Q: A tryptophan, with a phenylalanine and a tyrosine for company, marks a site on abnormal eversion of vulva protein 20. The target's sequence is: MGLLTIIKKQKLKDKEIRVLMLGLDNSGKTTIVKKILNEDVNEVSPTLGFNIRTVTRGQYKLNIWDIGGQKTLRPFWRNYFEKTDFMIWVVDASATDRLHDCRKELQAILNEDRLVGAGVLIWINKLDLVDPDQRDKTVERISGHLDLDQIPEGHNTTIMGCSAYTGYNLDAGMDLVVKEVSERLFLFD

A 65-residue minibinder starts as: QSDSLDDFPIDFDDYDLSPEEIQASWNEAYREVQRETAGSGLSEAAFYRRVAERFEEAMRERDAQ

Structure prediction before any mutation:
């Protein structure tokens, strides 16, 4: 029984999932985490580079690493890629002028060898600012701009719209994370 | 020199800390460096490098006790 098998058995026993939450600054990452934890999203909470929160979901414990998204902090993202089970990329649906930067950074991340095998959820956030009948079209438009067809194989990627303010699709996204990681764990003998 | 990003040196799993302990220790290092560099004009990247270094120093001192 090798070291990798021992590590996988420990992970299965502890039912812990490391979730890396990334995105450009002002994408709403910290607000999403607060909403998931049922905290007041209107309360100011300064982020000192990153914020680690633990959320229990079913039988799993999710360690969510909310890393600062400012341009000067993006070199630090790569320090967190190893041992990441799932990555969440957060996009601000209202900041269409930043979609080129979103595409560039996301594609660079998904080409990283150290992240191969991690599941990916792209959350198109701030849909509360979009009329309900236009939300699907907005998600489709942004998904097209991200050009995910160019991404190398090795990431099971899902895109959905959400709202940190209302909570829309936050539970669905968390359930997806748990489902995807647990199914991958069952593929190990 | 793209390798400088890979040389940014923190593996938080090396220190046998809970997520809460990692956060508290990081915040303490952050505030210490913030006070030391107030008004210095230090770039944000250099600032966070110092915070990382301070965090690792604190962890090594903790482990030595």
């Amino acid at each position: 029984m090798g070291l990798l098998t021992i590590i996988k058995k420990q992970k299965l026993k502890d039912k812990e999932i490391r979730v890396l939450m990334l995105g450009l600054d002002n994408s709403g990452k910290t607000t999403i985490v607060k909403k998931i934890l049922n905290e007041d999203v209107n309360e100011v909470s300064p982020t000192l580079g990153f914020n680690i929160r633990t959320v229990t979901r079913g039988q799993y414990k999710l360690n969510i690493w909310d890393i600062g998204g400012q341009k000067t902090l993006r070199p630090f993202w790569r320090n967190y890629f190893e041992k990441t089970d799932f990555m969440i990329w957060v996009v601000d649906a209202s900041a269409t002028d930043r979609l080129h930067d979103c595409r560039k950074e996301l594609q660079a991340i998904l080409n990283e060898d150290r992240l191969v095998g991690a599941g990916v959820l792209i959350w198109i956030n701030k849909l509360d600012l979009v009329d309900p009948d236009q939300r699907d079209k907005t998600v489709e438009r942004i998904s097209g701009h991200l050009d995910l067809d160019q991404i190398p194989e090795g990431h099971n990627t899902t895109i959905m719209g959400c709202s940190a303010y209302t909570g829309y699709n936050l539970d669905a996204g968390m359930d997806l994370v748990v489902k995807e990681v647990s199914e991958r764990l069952f593929l190990f003998d | 020199q793209s390798d400088s990003l890979d040389d940014f040196p923190i593996d938080f799993d090396d220190y046998d800390l809970s997520p809460e302990e990692i956060q508290a220790s990081w915040n303490e290092a952050y505030r210490e460096v913030q006070r030391e560099t107030a008004g210095s004009g230090l770039s944000e990247a250099a600032f966070y490098r110092r915070v990382a270094e301070r965090f690792e120093e604190a962890m090594r001192e903790r482990d030595a006790q």

How firm is the evidence?

A: Every structure and every shift in binding is computed, not measured. Each step alters the binder and is compared with the best design so far.

Q: What about Asp6 to Pro, Gln23 to Tyr and Tyr30 to Trp together? Asp6 has no steady contact, Gln23 hydrogen-bonds to the target's Phe50 and Ile52 backbone, and Tyr30 rests on its Leu48.

A: The calculation strongly disfavors the trio. No reliable pose emerges, and no single change can be blamed.

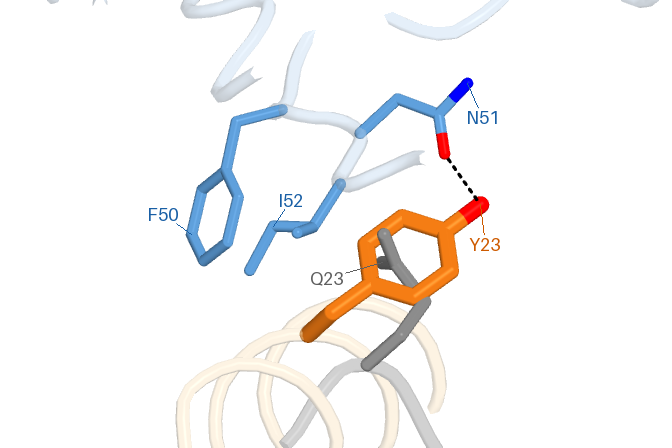
Gln23 to Tyr beside Phe50, Asn51 and Ile52, with the old side chain gray, the new one orange and target residues blue. Here and below, any dashes link polar atoms that lie close in one sampled model; a bond that most other predictions lack is treated as absent in the text.

Q: And Pro9 to Glu, at a loop position with no lasting target contact?

A: It comes out ahead in the prediction and is kept. Glu9 only grazes the target's Asn79 and Arg114, but the binder's Asp6 gains a backbone hydrogen bond to Arg78, Ile10 meets Asn79, and Glu44 bonds to Gln70. Removing proline may let the loop settle differently.

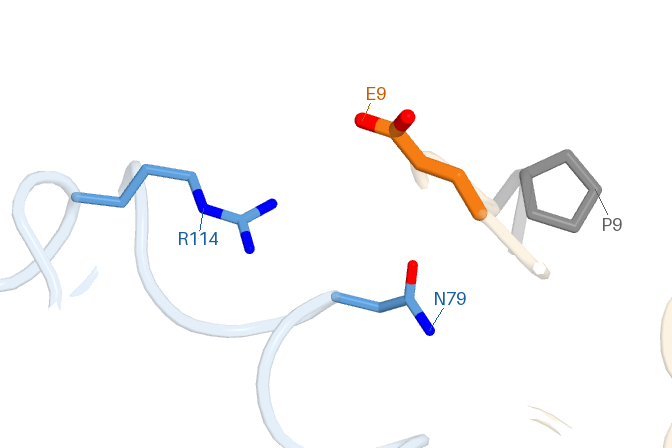
Pro9 to Glu, with the target's Asn79 and Arg114.

Q: Asp6 now touches the target's Pro75 besides bonding to Arg78. How does Asp6 to Val fare?

A: It is predicted to diminish binding. Val6 forms a backbone hydrogen bond with the target's Thr72 and covers Leu73 and Phe76, which the binder's Leu5 loses. Valine seems to pull the loop out of register.

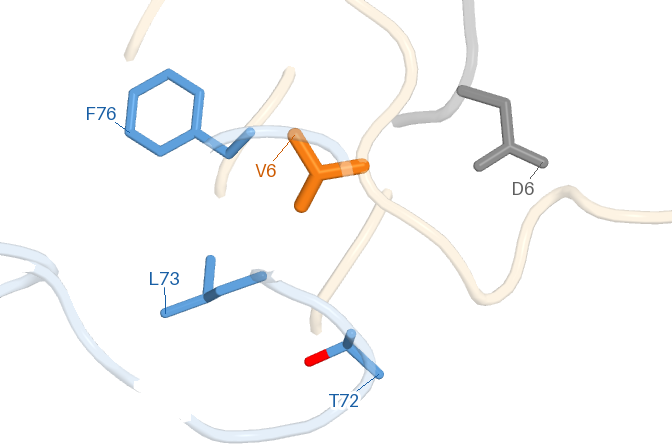
Asp6 to Val near the target's Thr72, Leu73 and Phe76, with the old binder overlaid on the new pose.

Q: Does Glu9 to Arg matter, given that light touch on the target's Asn79 and Arg114?

A: Predicted binding is about level, so Glu9 stays. Arg9 puts a like charge near Arg114 at no clear cost, suggesting that the earlier gain owes more to losing proline than to charge.

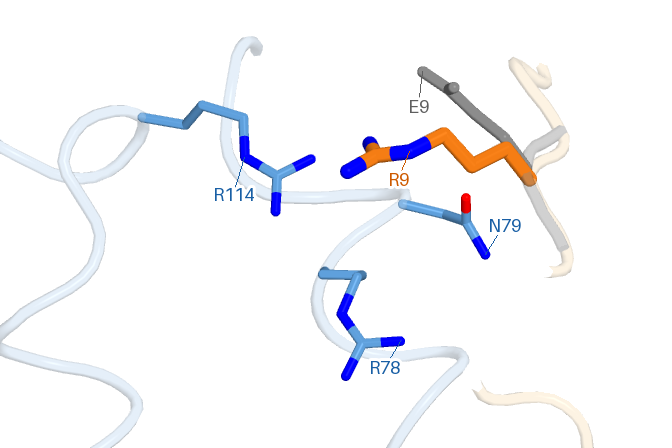
Glu9 to Arg, with the target's Arg78, Asn79 and Arg114.

Q: Ile22, in the first helix, lies against the target's Phe50, Ile52 and Trp65. What does Ile22 to Val do?

A: The calculation sees little difference, and isoleucine remains. Valine loses Trp65 but holds the other two, apparently enough here.

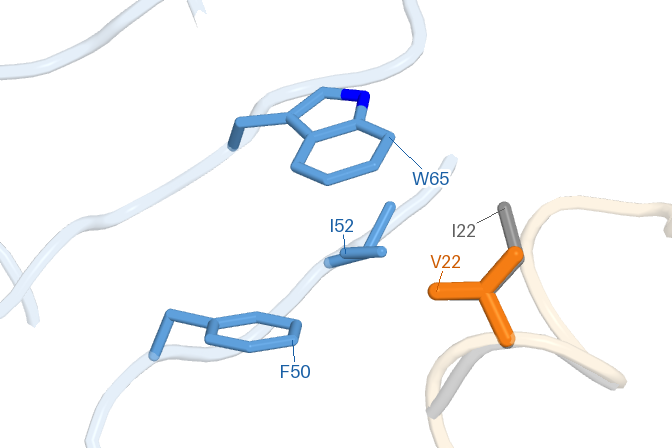
Ile22 to Val, with the target's Phe50, Ile52 and Trp65.

Q: Take Pro19 to Leu, Glu20 to Tyr and Gln23 to Glu. Pro19 brushes the target's Ile52, Thr54 and Asn63, Glu20 brushes Thr54, and Gln23 has its two backbone partners.

A: The set comes out far behind in the prediction, without a dependable pose. Glutamate cannot donate a hydrogen bond as glutamine does, a plausible cause, though this step does not isolate it.

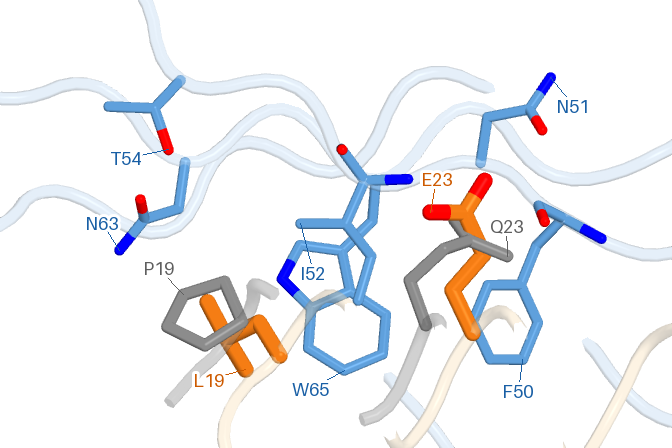
Gln23 to Glu and Pro19 to Leu, with the target's Phe50, Asn51, Ile52, Thr54, Asn63 and Trp65.

Q: What of Phe8 to Tyr, where the ring skims the target's Phe76, Arg78 and Asn79?

A: The calculation favors it, and it carries forward. Tyr8 makes a backbone hydrogen bond to Asn79, and the binder's Ala52 gains contact with Phe76. The loop may sit more snugly, though the hydroxyl's role is unclear.

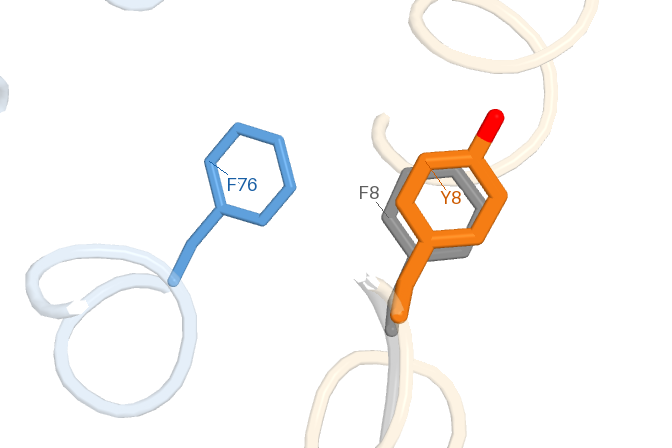
Phe8 to Tyr, with the target's Phe76.

Q: The binder's Phe12 meets the target's aromatic Phe50, Trp65 and Tyr80. What happens with Phe12 to Leu?

A: The prediction hardly moves, so the change is not adopted. Leucine keeps Trp65 and Tyr80, while the binder's Phe55 picks up Phe50. A ring seems dispensable at position 12.

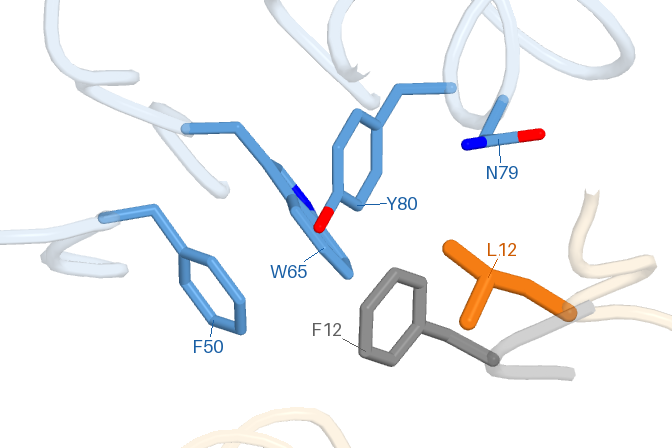
Phe12 to Leu, with the target's Phe50, Trp65, Asn79 and Tyr80.

Q: How about Gln23 to Leu alone? The glutamine touches the target's Asn51 while bonding to the Phe50 and Ile52 backbone.

A: This is predicted to diminish binding sharply, and no credible pose remains. Leucine offers the strand's backbone no hydrogen bonds, so glutamine's amide probably anchors the helix. That fits both earlier sets that replace it.

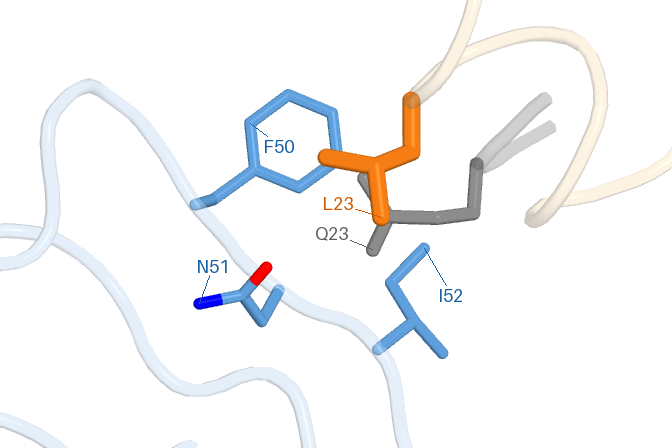
Gln23 to Leu, with the target's Phe50, Asn51 and Ile52.

Q: Leu5 nestles against the target's Leu73 and Phe76. What follows from Leu5 to Glu?

A: It comes out behind in the prediction. Glu5 finds no stable partner, Asp6 loses its bond to the target's Arg78, and the binder's Ile10 and Trp26 leave Phe76. A charge probably suits this greasy patch poorly.

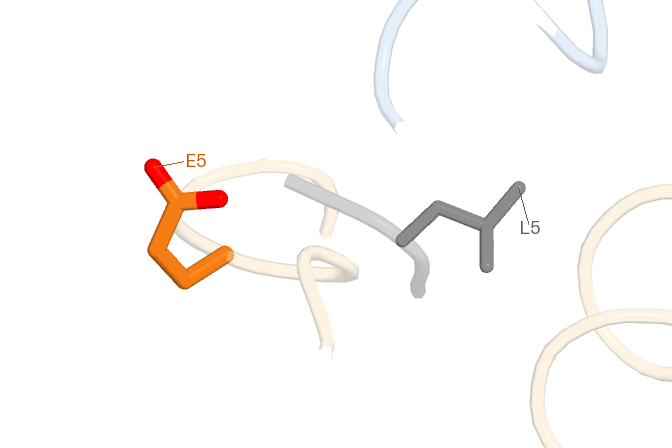
Leu5 to Glu, with the old binder overlaid on the new pose and no target residue near enough to draw.

Q: And Phe12 to Val, again replacing the ring that meets the target's Phe50, Trp65 and Tyr80?

A: Valine is predicted to boost binding and joins the best design so far. It touches Trp65 and Tyr80, just as leucine does, so contacts do not explain its advantage. Its compact, branched shape may suit the loop.

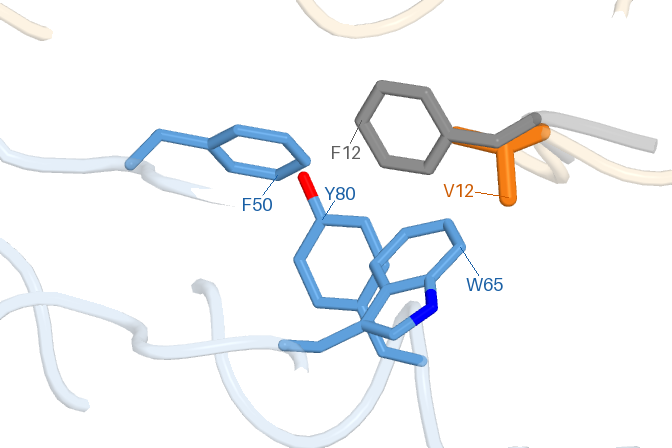
Phe12 to Val, with the target's Phe50, Trp65 and Tyr80.

Q: Consider Tyr8 to Ala, Ala45 to Val and Ala52 to Gly. Tyr8 and Ala52 contact the target's Phe76, Tyr8 also bonds to Asn79, and Ala45 sits on Thr72.

A: Together they are heavily disfavored by the calculation. Ala8 loses steady contact, Val45 scarcely reaches Thr72, and Gly52 scarcely reaches Phe76, which the binder's Ile10 also leaves. Thinner packing around Phe76 may outweigh new contacts elsewhere, but the three effects cannot be separated.

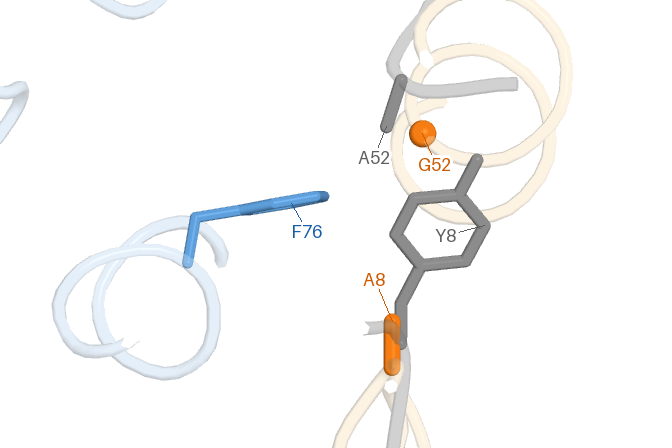
Tyr8 to Ala and Ala52 to Gly, with the target's Phe76.

Q: Asn27 leans on the target's Leu48. What does Asn27 to Pro bring?

A: It falls far behind in the prediction, with no trustworthy pose. Proline lacks the backbone hydrogen a helix needs, and probably distorts the one carrying the binder's Gln23 and Trp26.

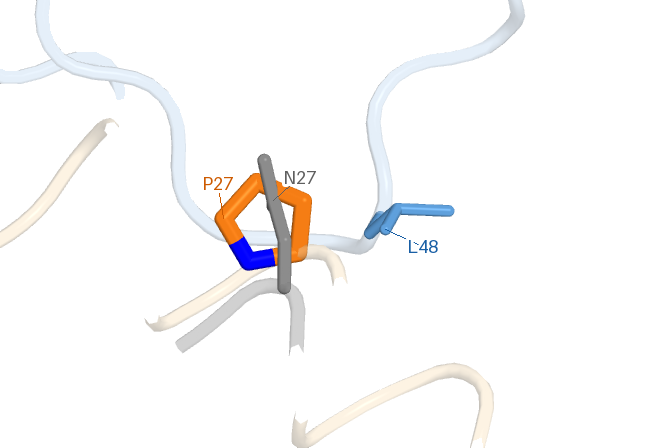
Asn27 to Pro near the target's Leu48, with the variant overlaid on the earlier design's pose.

Q: What about Ile10 to Leu, Pro19 to Leu and Glu57 to Ala? Ile10 touches the target's Phe76 and Asn79, with a backbone bond to the latter. Pro19 grazes its Ile52 and Asn63, and Glu57 has no regular partner.

A: The combination is favored by the calculation, and all three are kept. Leu10 retains only Phe76, Leu19 packs against Ile52, Asn63 and Trp65, and Ala57 stays clear. The binder's Tyr8 adds a backbone bond to the target's Arg78. Leu19's wider coverage could explain the gain, but the credit belongs to the group.

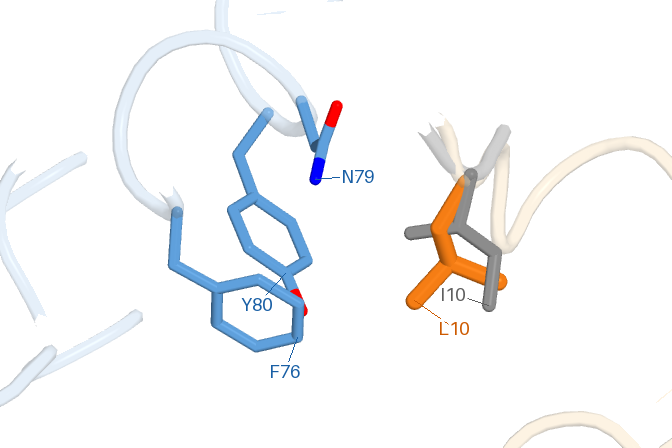
Ile10 to Leu, with the target's Phe76, Asn79 and Tyr80.

Q: In the second helix, Ala52 abuts the target's Phe76. How does Ala52 to Leu compare?

A: The calculation disfavors it by a wide margin. Leu52 still touches Phe76, but the binder's Leu10 no longer does, and Tyr8 loses both backbone bonds. The extra bulk likely crowds the loop away.

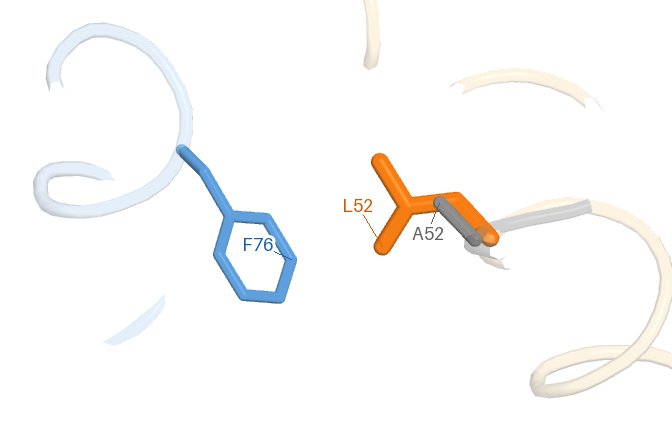
Ala52 to Leu, with the target's Phe76.

Q: And Leu10 to Tyr, where leucine rests on the target's Phe76?

A: Predicted binding is greatly diminished. Tyr10 moves to the target's Asn79 and hydrogen-bonds to Tyr80, while Tyr8 loses its bonds to Arg78 and Asn79, and Leu5 loses Leu73. One new bond apparently cannot repay a disturbed loop.

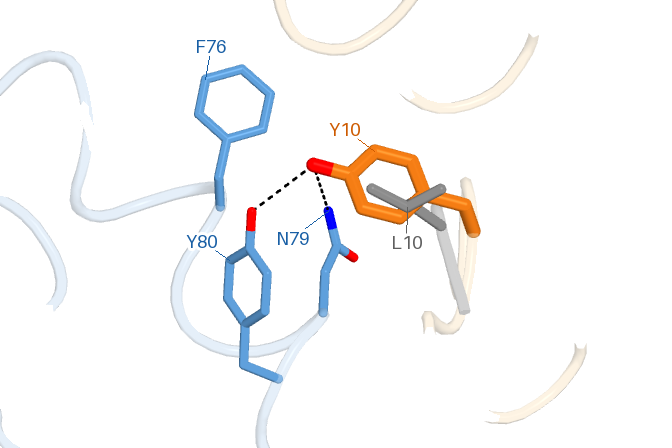
Leu10 to Tyr, with the target's Phe76, Asn79 and Tyr80.

Q: Which design is best overall?

A: The one combining Tyr8, Glu9, Leu10, Val12, Leu19 and Ala57, which comes out far ahead of the start in the prediction, with a confidently modelled interface: QSDSLDDYELDVDDYDLSLEEIQASWNEAYREVQRETAGSGLSEAAFYRRVAERFEAAMRERDAQ

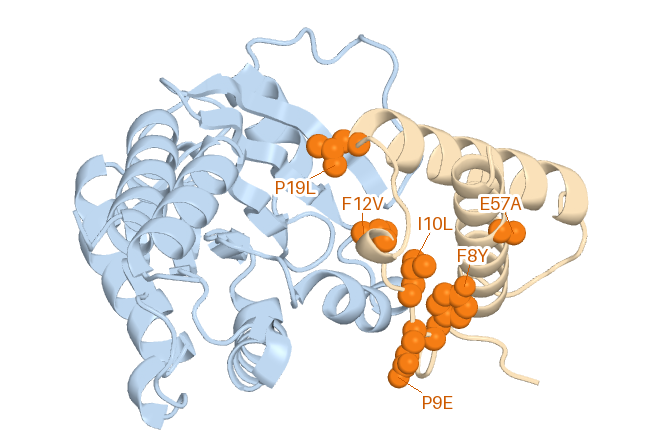
The final complex, with the target pale blue, the binder pale orange and side chains that differ from the start as orange spheres.

Q: What does this target want from a binder?

A: The predictions favor glutamine at binder position 23, bonding to the backbone of the target's Phe50 and Ile52. Around it, hydrophobic side chains cover the target's Phe50, Ile52, Trp65 and Tyr80: valine at 12, isoleucine or valine at 22, and possibly leucine at 19.

The target's Phe76 is the other hub, ringed by the binder's Leu5, Leu10, Trp26, Phe55 and a small Ala52. Nearby, the binder's Asp6 and Tyr8 tie the loop to the target's Arg78 and Asn79 through backbone hydrogen bonds, while position 9 accepts either charge.

The predictions argue against replacing Gln23, and against glutamate at 5, valine at 6, proline at 9 or 27, and extra bulk at 10 or 52.